# Fitting an antibody to the sheet and loop of fibrillarin

Picture a patch of β-sheet, largely hydrophobic, and beside it a loop carrying a proline and a tyrosine between glutamates. This is the surface our antibody Fv covers on its target, the rRNA 2'-O-methyltransferase fibrillarin. Nothing here is measured: every structure and every effect on binding is a prediction.

Here is the target: MLIGMVDVIFADVAQPDQSRIVALNAHNFLKNGGHFVISIKANCIDSTAAPEAVFASEVKKMQQENMKPQEQLTLEPYERDHAVVVGIYRYGETRGRW

And here is our starting Fv: VH: QVQLVQSGAEVKKPGASVKVSCKAFGYPLLAMVLHWVRQAPGQGLEWVGWIIVFLLKTRYAQKFQGRVTMTRDTSISTAYMELSRLRSDDTAVYYCARLVLTGRKSRGSWGQGTMVTVSS VL: DIQMTQSPSSVSASVGDRVTIACQASQYVSNYLNWYQQRPGKAPQLLIYKASNLESGVPSRFSGSGSGTDFTLTINSLQPEDFATYYCQQIESRTATFGGGTKLEIK

Predicted complex (target, then binder):
Amino acid sequence: MLIGMVDVIFADVAQPDQSRIVALNAHNFLKNGGHFVISIKANCIDSTAAPEAVFASEVKKMQQENMKPQEQLTLEPYERDHAVVVGIYRYGETRGRW
Amino acid sequence: QVQLVQSGAEVKKPGASVKVSCKAFGYPLLAMVLHWVRQAPGQGLEWVGWIIVFLLKTRYAQKFQGRVTMTRDTSISTAYMELSRLRSDDTAVYYCARLVLTGRKSRGSWGQGTMVTVSS
Amino acid sequence: DIQMTQSPSSVSASVGDRVTIACQASQYVSNYLNWYQQRPGKAPQLLIYKASNLESGVPSRFSGSGSGTDFTLTINSLQPEDFATYYCQQIESRTATFGGGTKLEIK
């Protein structure tokens, strides 16, 4: 079976190493310019840190992997300590060009 | 430039069901909280429910509980609202809308609306 | 479900006037309240979110205030395009109900 490149990937990041796994899936399957959607539950990653610090740390890990976050949405008031990061996967880019 | 494009107008008989679609363009459907809102002719806005798409978690207004189901098919970037056991007072324009979440930025996009007419 | 009561149900005003529209929630909703503008034959458009923040592209003559249960939308120096129906909506985590609307008509 052949698996082609996709326009969007989704991941539910609930453990510390899952951002790296998401990046591997993006490298393997996500089109250049495709979107990623990352759900982050802060207390599942580090229940001792402030949720905002957990979100920032996970976003930083992703940025090291050609993942360009465009926005971070909280799910308040519907879900607490939960964020969704939406962004674009880009490779081969030099800084400052879009 | 999020766009929500809804299915076309429907005419139904009492007792039937209707399923309205809402296709998302320019932004991933999975990242949305979608609300369904209806407006009977000459009347105000009435909230039907919401879906947190990536969780497939729903909440419905009490008057629709048991008659409405909200679903999605992420492979075609489309959300659905199905309303069963239709009656004449369900005649309305039905909107899907991406409404504001709490956080740093507002997000407000509405579909064009779908007229559903329920008549004998 | 949380009930939202808007007043007045309609108001007649002239270009250049200041108009204030009230919205009251049946229980505490913090600042989780949005305002929408709906022109005849069009889908509603978000005007103000979280009680007091203007949506991108909304003119500064619009402002919102309040928290808890009592909220207001104020339109300073009405323009012809402001004659529309305005709705408040609470977006508290369990429900997302609308007020009954306020129709703003040209005098």
């Amino acid at each position: 079976m052949l698996i082609g490149m996709v326009d969007v990937i989704f991941a539910d990041v609930a453990q510390p190493d899952q951002s790296r796994i998401v990046a591997l899936n993006a490298h393997n399957f996500l089109k250049n310019g495709g979107h990623f959607v990352i759900s982050i539950k802060a207390n599942c990653i580090d229940s001792t840190a402030a949720p905002e610090a957990v979100f920032a740390s996970e976003v930083k890990k992703m940025q090291q992997e050609n993942m360009k976050p465009q926005e971070q949405l909280t799910l308040e008031p519907y879900e607490r300590d939960h964020a969704v990061v939406v962004g674009i996967y880009r490779y081969g880019e030099t800084r400052g060009r879009w | 430039q999020v766009q929500l494009v809804q299915s076309g107008a429907e005419v139904k008989k009492p007792g039937a069901s209707v399923k309205v679609s809402c296709k998302a363009f320019g932004y991933p459907l999975l990242a949305m909280v979608l609300h369904w809102v209806r407006q009977a002719p000459g009347q105000g806005l009435e909230w039907v429910g919401w879906i947190i798409v990536f969780l497939l978690k729903t909440r419905y207004a009490q008057k629709f509980q048991g008659r409405v189901t909200m679903t999605r098919d992420t492979s075609i970037s489309t959300a659905y609202m199905e309303l069963s056991r239709l009656r004449s007072d369900d005649t309305a324009v039905y909107y899907c809308a991406r409404l504001v979440l709490t956080g740093r930025k507002s997000r407000g996009s509405w579909g064009q609306g779908t007229m559903v007419t329920v008549s004998s | 479900d949380i009930q939202m009561t808007q007043s007045p149900s309609s108001v007649s005003a002239s270009v250049g006037d200041r108009v204030t529209i009230a919205c009251q929630a049946s229980q505490y909703v913090s600042n989780y309240l949005n305002w929408y503008q709906q022109r005849p034959g069009k889908a509603p458009q978000l005007l103000i979110y979280k009680a007091s923040n203007l949506e991108s592209g909304v003119p500064s003559r619009f402002s919102g205030s309040g928290s808890g249960t009592d909220f207001t939308l104020t339109i300073n120096s009405l323009q012809p395009e402001d004659f529309a129906t305005y709705y408040c909506q609470q977006i508290e985590s369990r429900t997302a109900t609308f007020g009954g609307g306020t129709k703003l008509e040209i005098k």

Antibody residues carry H: or L: for the heavy or light chain, and target residues have no prefix. Numbering is sequential along each chain. Each round is compared with the reference, meaning the best design so far.

## Round 1: H:Ala31Phe/L:Ser93Thr

We begin with H:Ala31, in CDR-H1, resting on Val37, and L:Ser93, in CDR-L3, grazing Tyr78. Think of this pair of changes as a predicted downgrade to binding. The variant has no reliable pose. Phenylalanine may crowd the sheet, but this round cannot separate the two changes.

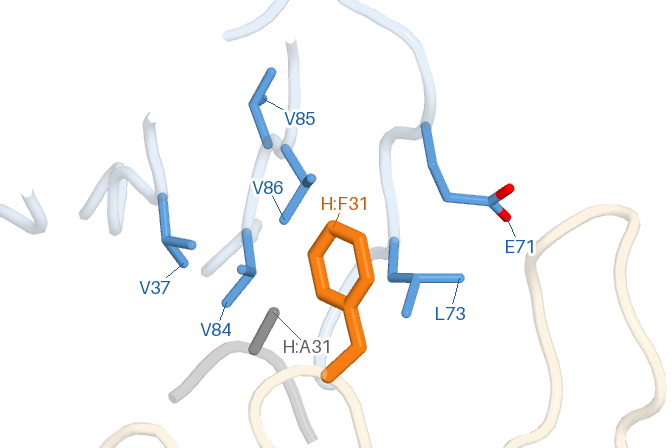
H:Ala31Phe, with the old side chain gray, the new one orange, and target residues including Val37, Leu73 and Val86 blue. Only one of the repeated predictions is pictured each time, with dashes for its possible hydrogen bonds; the text counts only contacts that most of the models share.

## Round 2: H:His35Arg/H:Lys57Gln

H:His35, in CDR-H1, brushes Tyr78, while H:Lys57, in CDR-H2, forms a salt bridge with Glu79. It seems that these changes, placed in the reference, are unfavorable to predicted binding. The new contacts are uncertain. Glutamine gives up the bridging charge and arginine may fit poorly beside the tyrosine, so either could be responsible.

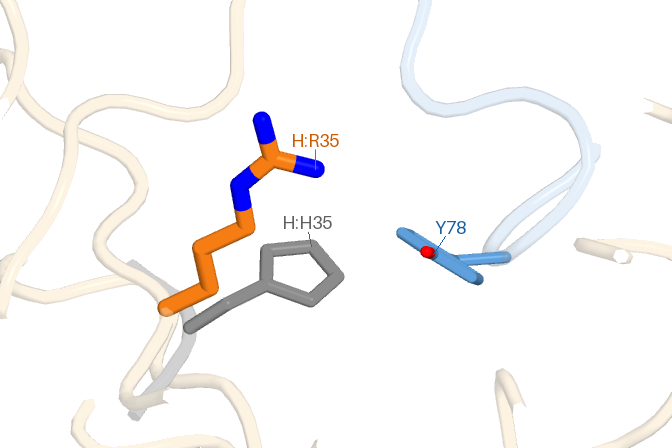
H:His35Arg, laid onto the reference pose beside Tyr78.

## Round 3: H:Leu101Ser

In CDR-H3, H:Leu101 lies against Tyr78. We change it to serine, and what follows for modelled binding is impairment. There is no dependable structure to inspect, but a small polar group probably cannot replace leucine's hydrophobic contact with the ring.

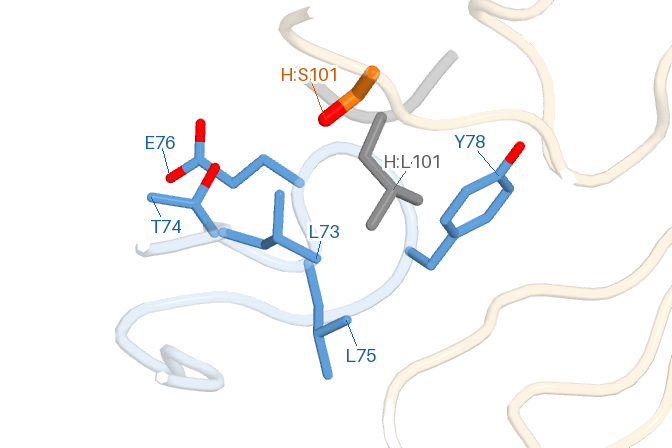
H:Leu101Ser near Leu73, Leu75 and Tyr78.

## Round 4: H:Val100Tyr/H:Thr102Gly

Now take its neighbors: H:Val100 has no consistent target contact, and H:Thr102 just reaches Thr74. Should these changes be adopted, we expect the target to be held more weakly. The pose is unresolved, and such faint original contacts do not explain the loss.

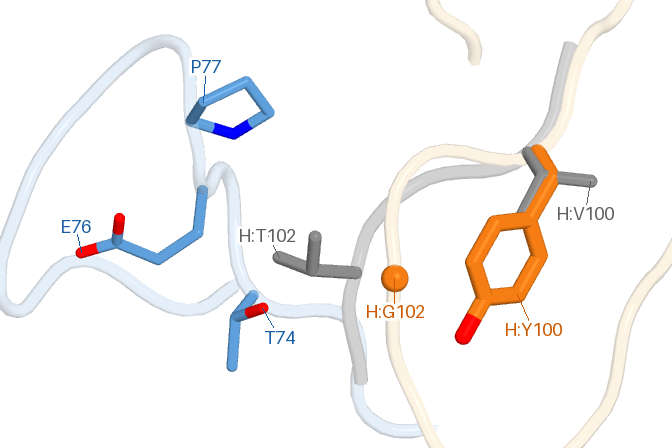
H:Val100Tyr/H:Thr102Gly with Thr74, Glu76 and Pro77.

## Round 5: H:Val33Ile/L:Ser93Gln

H:Val33, in CDR-H1, lightly touches Leu75 and Tyr78, and L:Ser93 skims the same tyrosine. Think of this pair as a downgrade to computed binding. No trustworthy placement emerges. Both side chains grow, so crowding near the target loop is plausible, from either side.

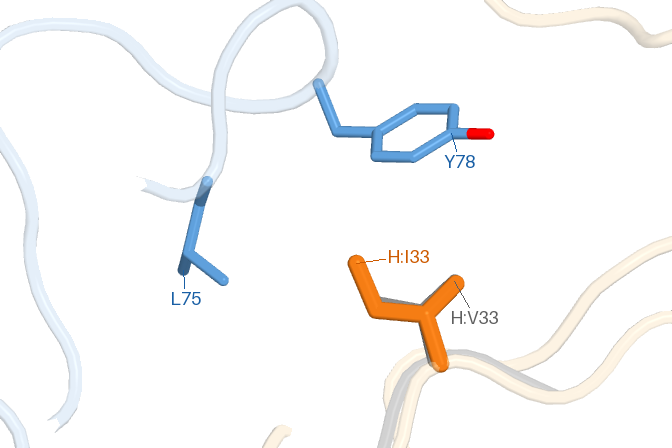
H:Val33Ile beside Leu75 and Tyr78.

## Round 6: H:Ala31Trp

We return to the alanine resting on Val37, this time changing it alone. Tryptophan, placed in the reference, seems unfavorable to predicted binding. Its contacts cannot be assigned with confidence, but this result and round 1 both fit a space too shallow for an aromatic ring.

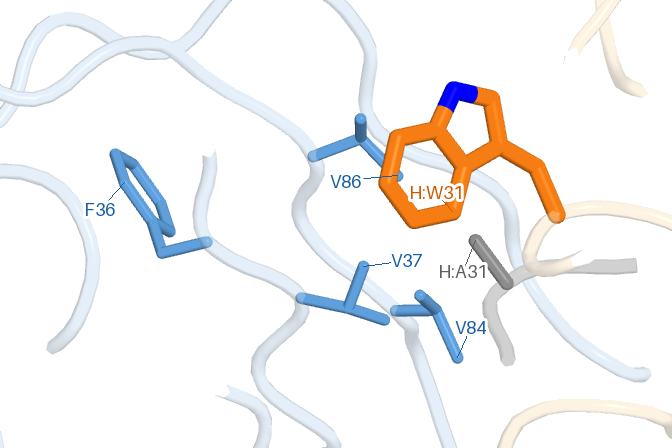
H:Ala31Trp with Phe36, Val37, Val84 and Val86.

## Round 7: H:Leu101Ala

The leucine against Tyr78 is now cut back to alanine. What follows is impairment of predicted binding, again without a settled pose. Since alanine and serine both fall short, the likely problem is the loss of leucine's reach and nonpolar surface. Our reference is still the starting design.

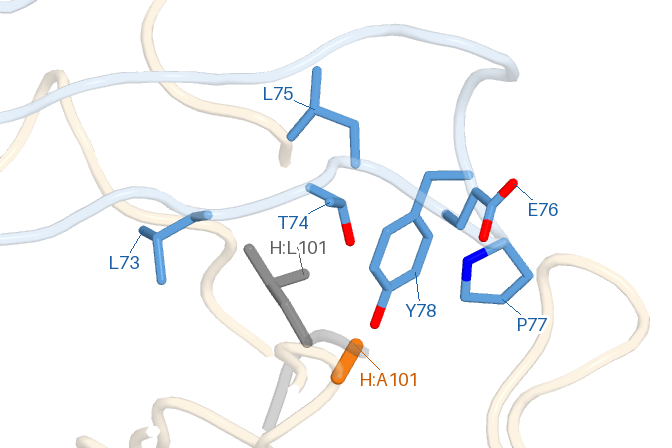
H:Leu101Ala along the target stretch from Leu73 to Tyr78.

## Round 8: L:Glu92Ser

L:Glu92, in CDR-L3, makes only glancing contact with Pro77. Should serine be adopted, the target is predicted to be held more tightly, so this becomes our reference.

The serine merely brushes Pro77 and Tyr78. Elsewhere, though, H:His35 now presses against Tyr78 and hydrogen-bonds to it, and the H:Leu99 backbone bonds to it too, while H:Arg98 loses its salt bridge with Glu71. Perhaps removing a negative charge near Glu76 and Glu79 lets this acidic loop seat better.

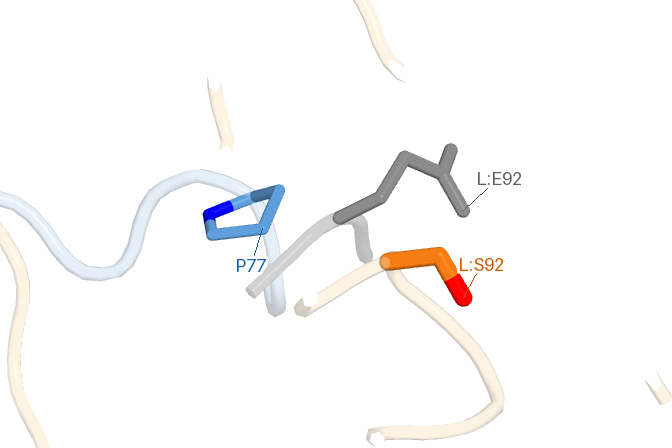
L:Glu92Ser next to Pro77.

## Round 9: L:Tyr32Trp

L:Tyr32, in CDR-L1, hydrogen-bonds to Glu76 and leans on Pro77. Think of tryptophan here as a large predicted downgrade. We get no reliable pose, but losing the hydroxyl and widening the ring could disturb both interactions.

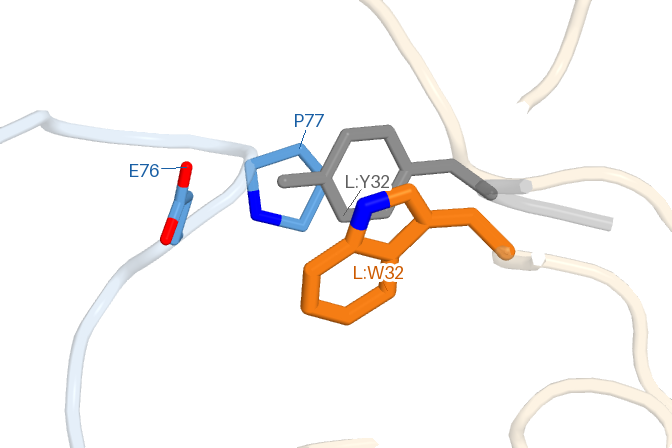
L:Tyr32Trp beside Glu76 and Pro77.

## Round 10: H:Leu99Ala

H:Leu99, in CDR-H3, meets Tyr78 through a backbone hydrogen bond. It seems that alanine here is favorable to modelled binding, and we carry it forward.

The alanine sits against Tyr78. H:Leu101 gains contact with Leu73 and Leu75, and H:Pro28 with Val8. In exchange, H:Leu101 leaves Pro77, and hydrogen bonds are lost between H:Thr102 and the Thr74 backbone, and between the H:Arg104 backbone and Glu71. The smaller side chain may give the tyrosine room to settle.

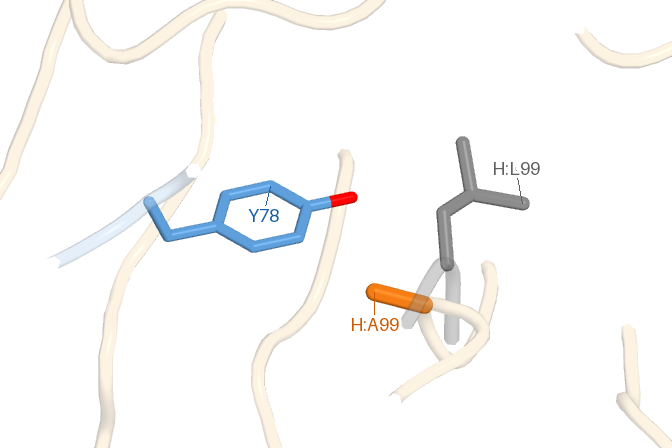
H:Leu99Ala next to Tyr78.

## Round 11: H:Val33Trp/H:Trp50Val

H:Val33 and the CDR-H2 residue H:Trp50 both now lie against Tyr78. We swap their side chains, and what follows for predicted binding is severe impairment. The geometry is uncertain, but the composition is unchanged, which suggests that where the bulk sits around the tyrosine matters.

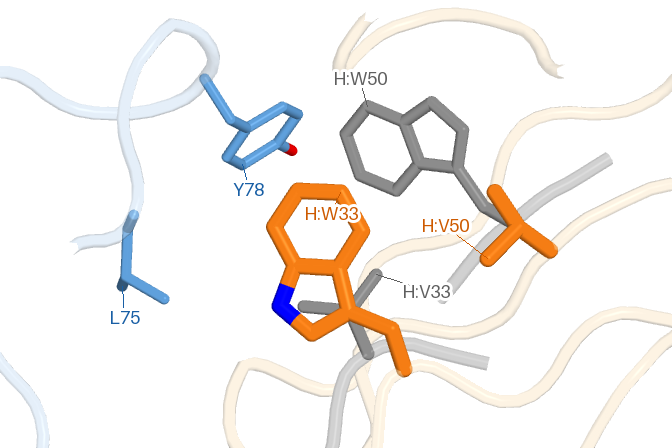
H:Val33Trp/H:Trp50Val with Leu75 and Tyr78.

## Round 12: H:Pro28Leu/H:Phe54Ile

Over on the sheet, H:Pro28 in CDR-H1 touches the target's Val8, His35, Val37 and Val86. H:Phe54, in CDR-H2, covers Phe10, Ser39, Leu75, His82 and Val84. Should both changes be adopted, we expect a tighter hold on the target, and the pair enters the reference.

H:Leu28 keeps only the target's His35, while H:Ile54 lies on Phe10, Val37, Ile38 and Ser39. H:Leu30 gains Val37 and H:Ile52 gains Leu75. Meanwhile H:Tyr27 loses its packing with Val86, H:Ala31 with Val37, and H:Leu101 with Leu75. The loops may fit the sheet better this way, though neither change can claim the credit alone.

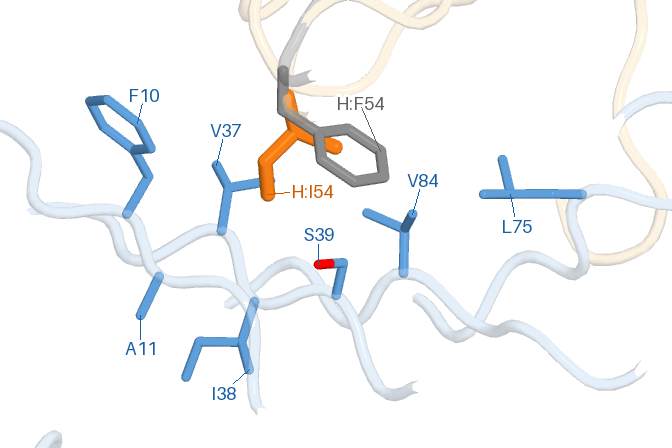
H:Phe54Ile among target residues including Phe10, Val37, Ile38 and Ser39.

## Round 13: L:Ser93Thr

L:Ser93 now shares a backbone-to-backbone hydrogen bond with Pro77. Think of threonine as a neutral change for predicted binding; the reference stays. The bond persists, presumably because it does not involve the side chain. That casts suspicion on the phenylalanine in round 1, although the surrounding design has since changed.

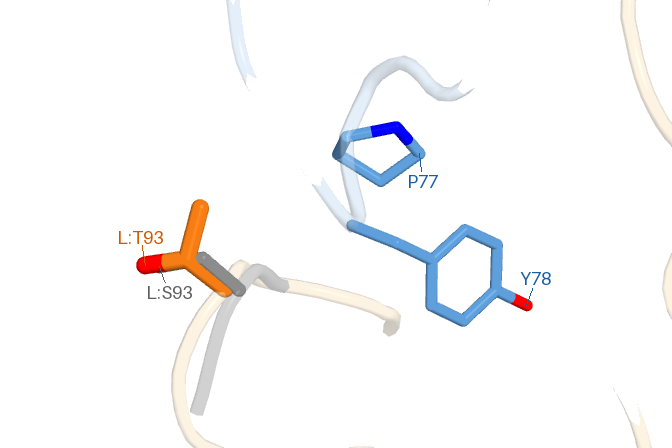
L:Ser93Thr beside Pro77 and Tyr78.

## Round 14: H:Ala31Ser

H:Ala31 by now only grazes Val37, Leu73 and Val86. Serine seems inconsequential for computed binding, so we keep alanine. The serine skims the same residues plus Val84, consistent with a position where small size matters more than polarity.

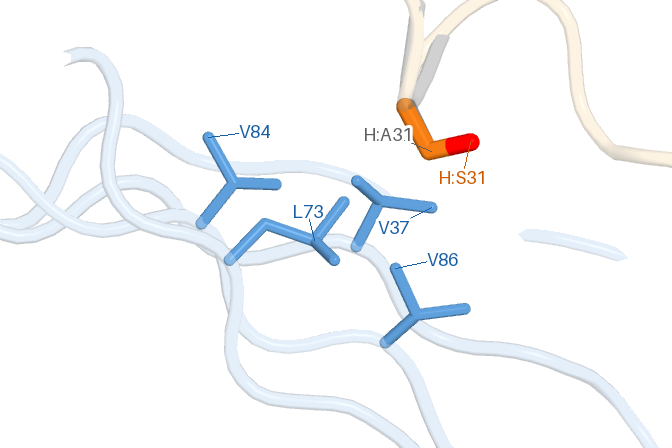
H:Ala31Ser with Val37, Leu73, Val84 and Val86.

## Round 15: H:Leu30Thr

H:Leu30, in CDR-H1, rests on Phe10 and Val37. We change it to threonine, and the prediction shows no net effect on binding, so leucine stays. Threonine keeps both partners, H:Leu28 reaches Val8 and Val37, and the framework residue H:Thr74 meets Phe10. These additions may simply offset the smaller hydrophobic side chain.

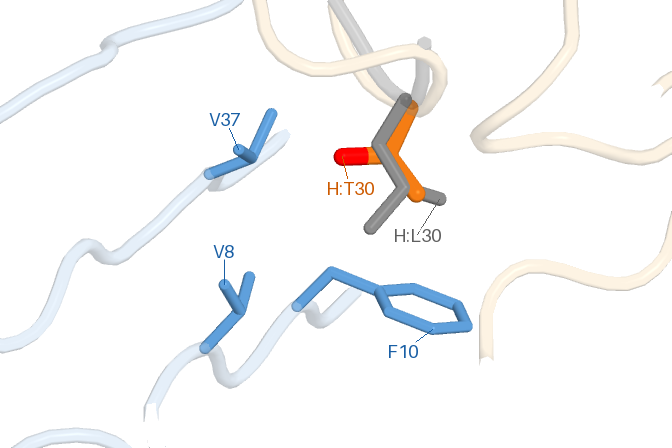
H:Leu30Thr near Val8, Phe10 and Val37.

## Round 16: H:His35Ile

H:His35 both presses on Tyr78 and hydrogen-bonds to it. Should isoleucine be adopted, the target is predicted to be held more weakly, so we keep histidine. Isoleucine scarcely reaches the tyrosine, and L:Ile91 loses its own contact with that residue. The pocket probably needs a well-placed polar partner as well as hydrophobic walls.

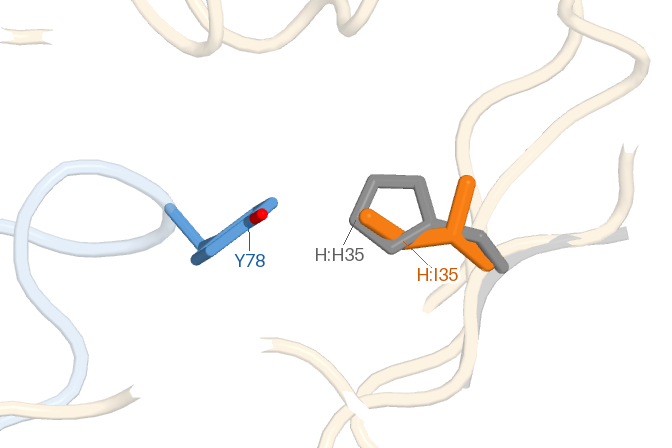
H:His35Ile beside Tyr78.

## Together: H:Pro28Leu/H:Phe54Ile/H:Leu99Ala/L:Glu92Ser

The best design of the series combines the changes from rounds 8, 10 and 12. Its predicted binding is far better than the start's, and its interface is modelled with confidence.

Here is its sequence: VH: QVQLVQSGAEVKKPGASVKVSCKAFGYLLLAMVLHWVRQAPGQGLEWVGWIIVILLKTRYAQKFQGRVTMTRDTSISTAYMELSRLRSDDTAVYYCARAVLTGRKSRGSWGQGTMVTVSS VL: DIQMTQSPSSVSASVGDRVTIACQASQYVSNYLNWYQQRPGKAPQLLIYKASNLESGVPSRFSGSGSGTDFTLTINSLQPEDFATYYCQQISSRTATFGGGTKLEIK

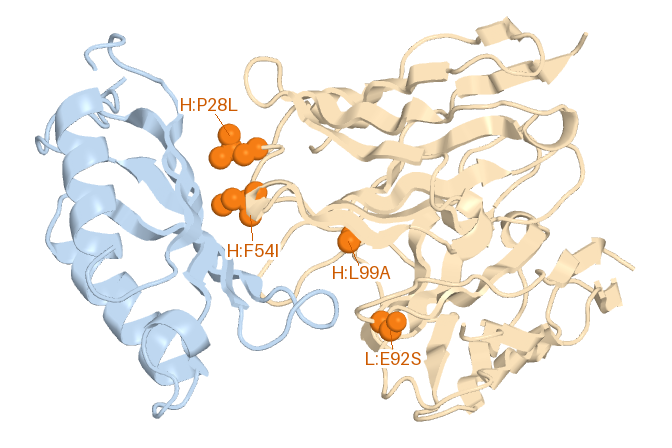
The whole complex, with fibrillarin pale blue, the Fv pale orange, and side chains that differ from the start as orange spheres.

So what does fibrillarin want from a binder? Around Tyr78, the predictions favor a fitted, mostly hydrophobic pocket lined by H:Val33, H:Trp50, H:Ile52 and L:Ile91. They prefer a small side chain at H:Ala99, a longer nonpolar one at H:Leu101, and a hydrogen-bonding one at H:His35.

Along the rest of that loop, they favor L:Tyr32 against Glu76 and Pro77, and the small, uncharged L:Ser92. L:Ser93 bonds through its backbone and tolerates threonine. H:Lys57 pairs with Glu79, and H:Tyr27 bonds to Glu71 on the neighboring strand, although neither contribution is isolated here.

On the sheet, they favor H:Leu28 and H:Ile54 taken together, leucine or threonine at H:30, and alanine or serine at H:31. They argue against an aromatic ring at H:31, a shortened H:Leu101, glutamate at L:92, tryptophan at L:32, and swapping the large and small walls of the tyrosine pocket.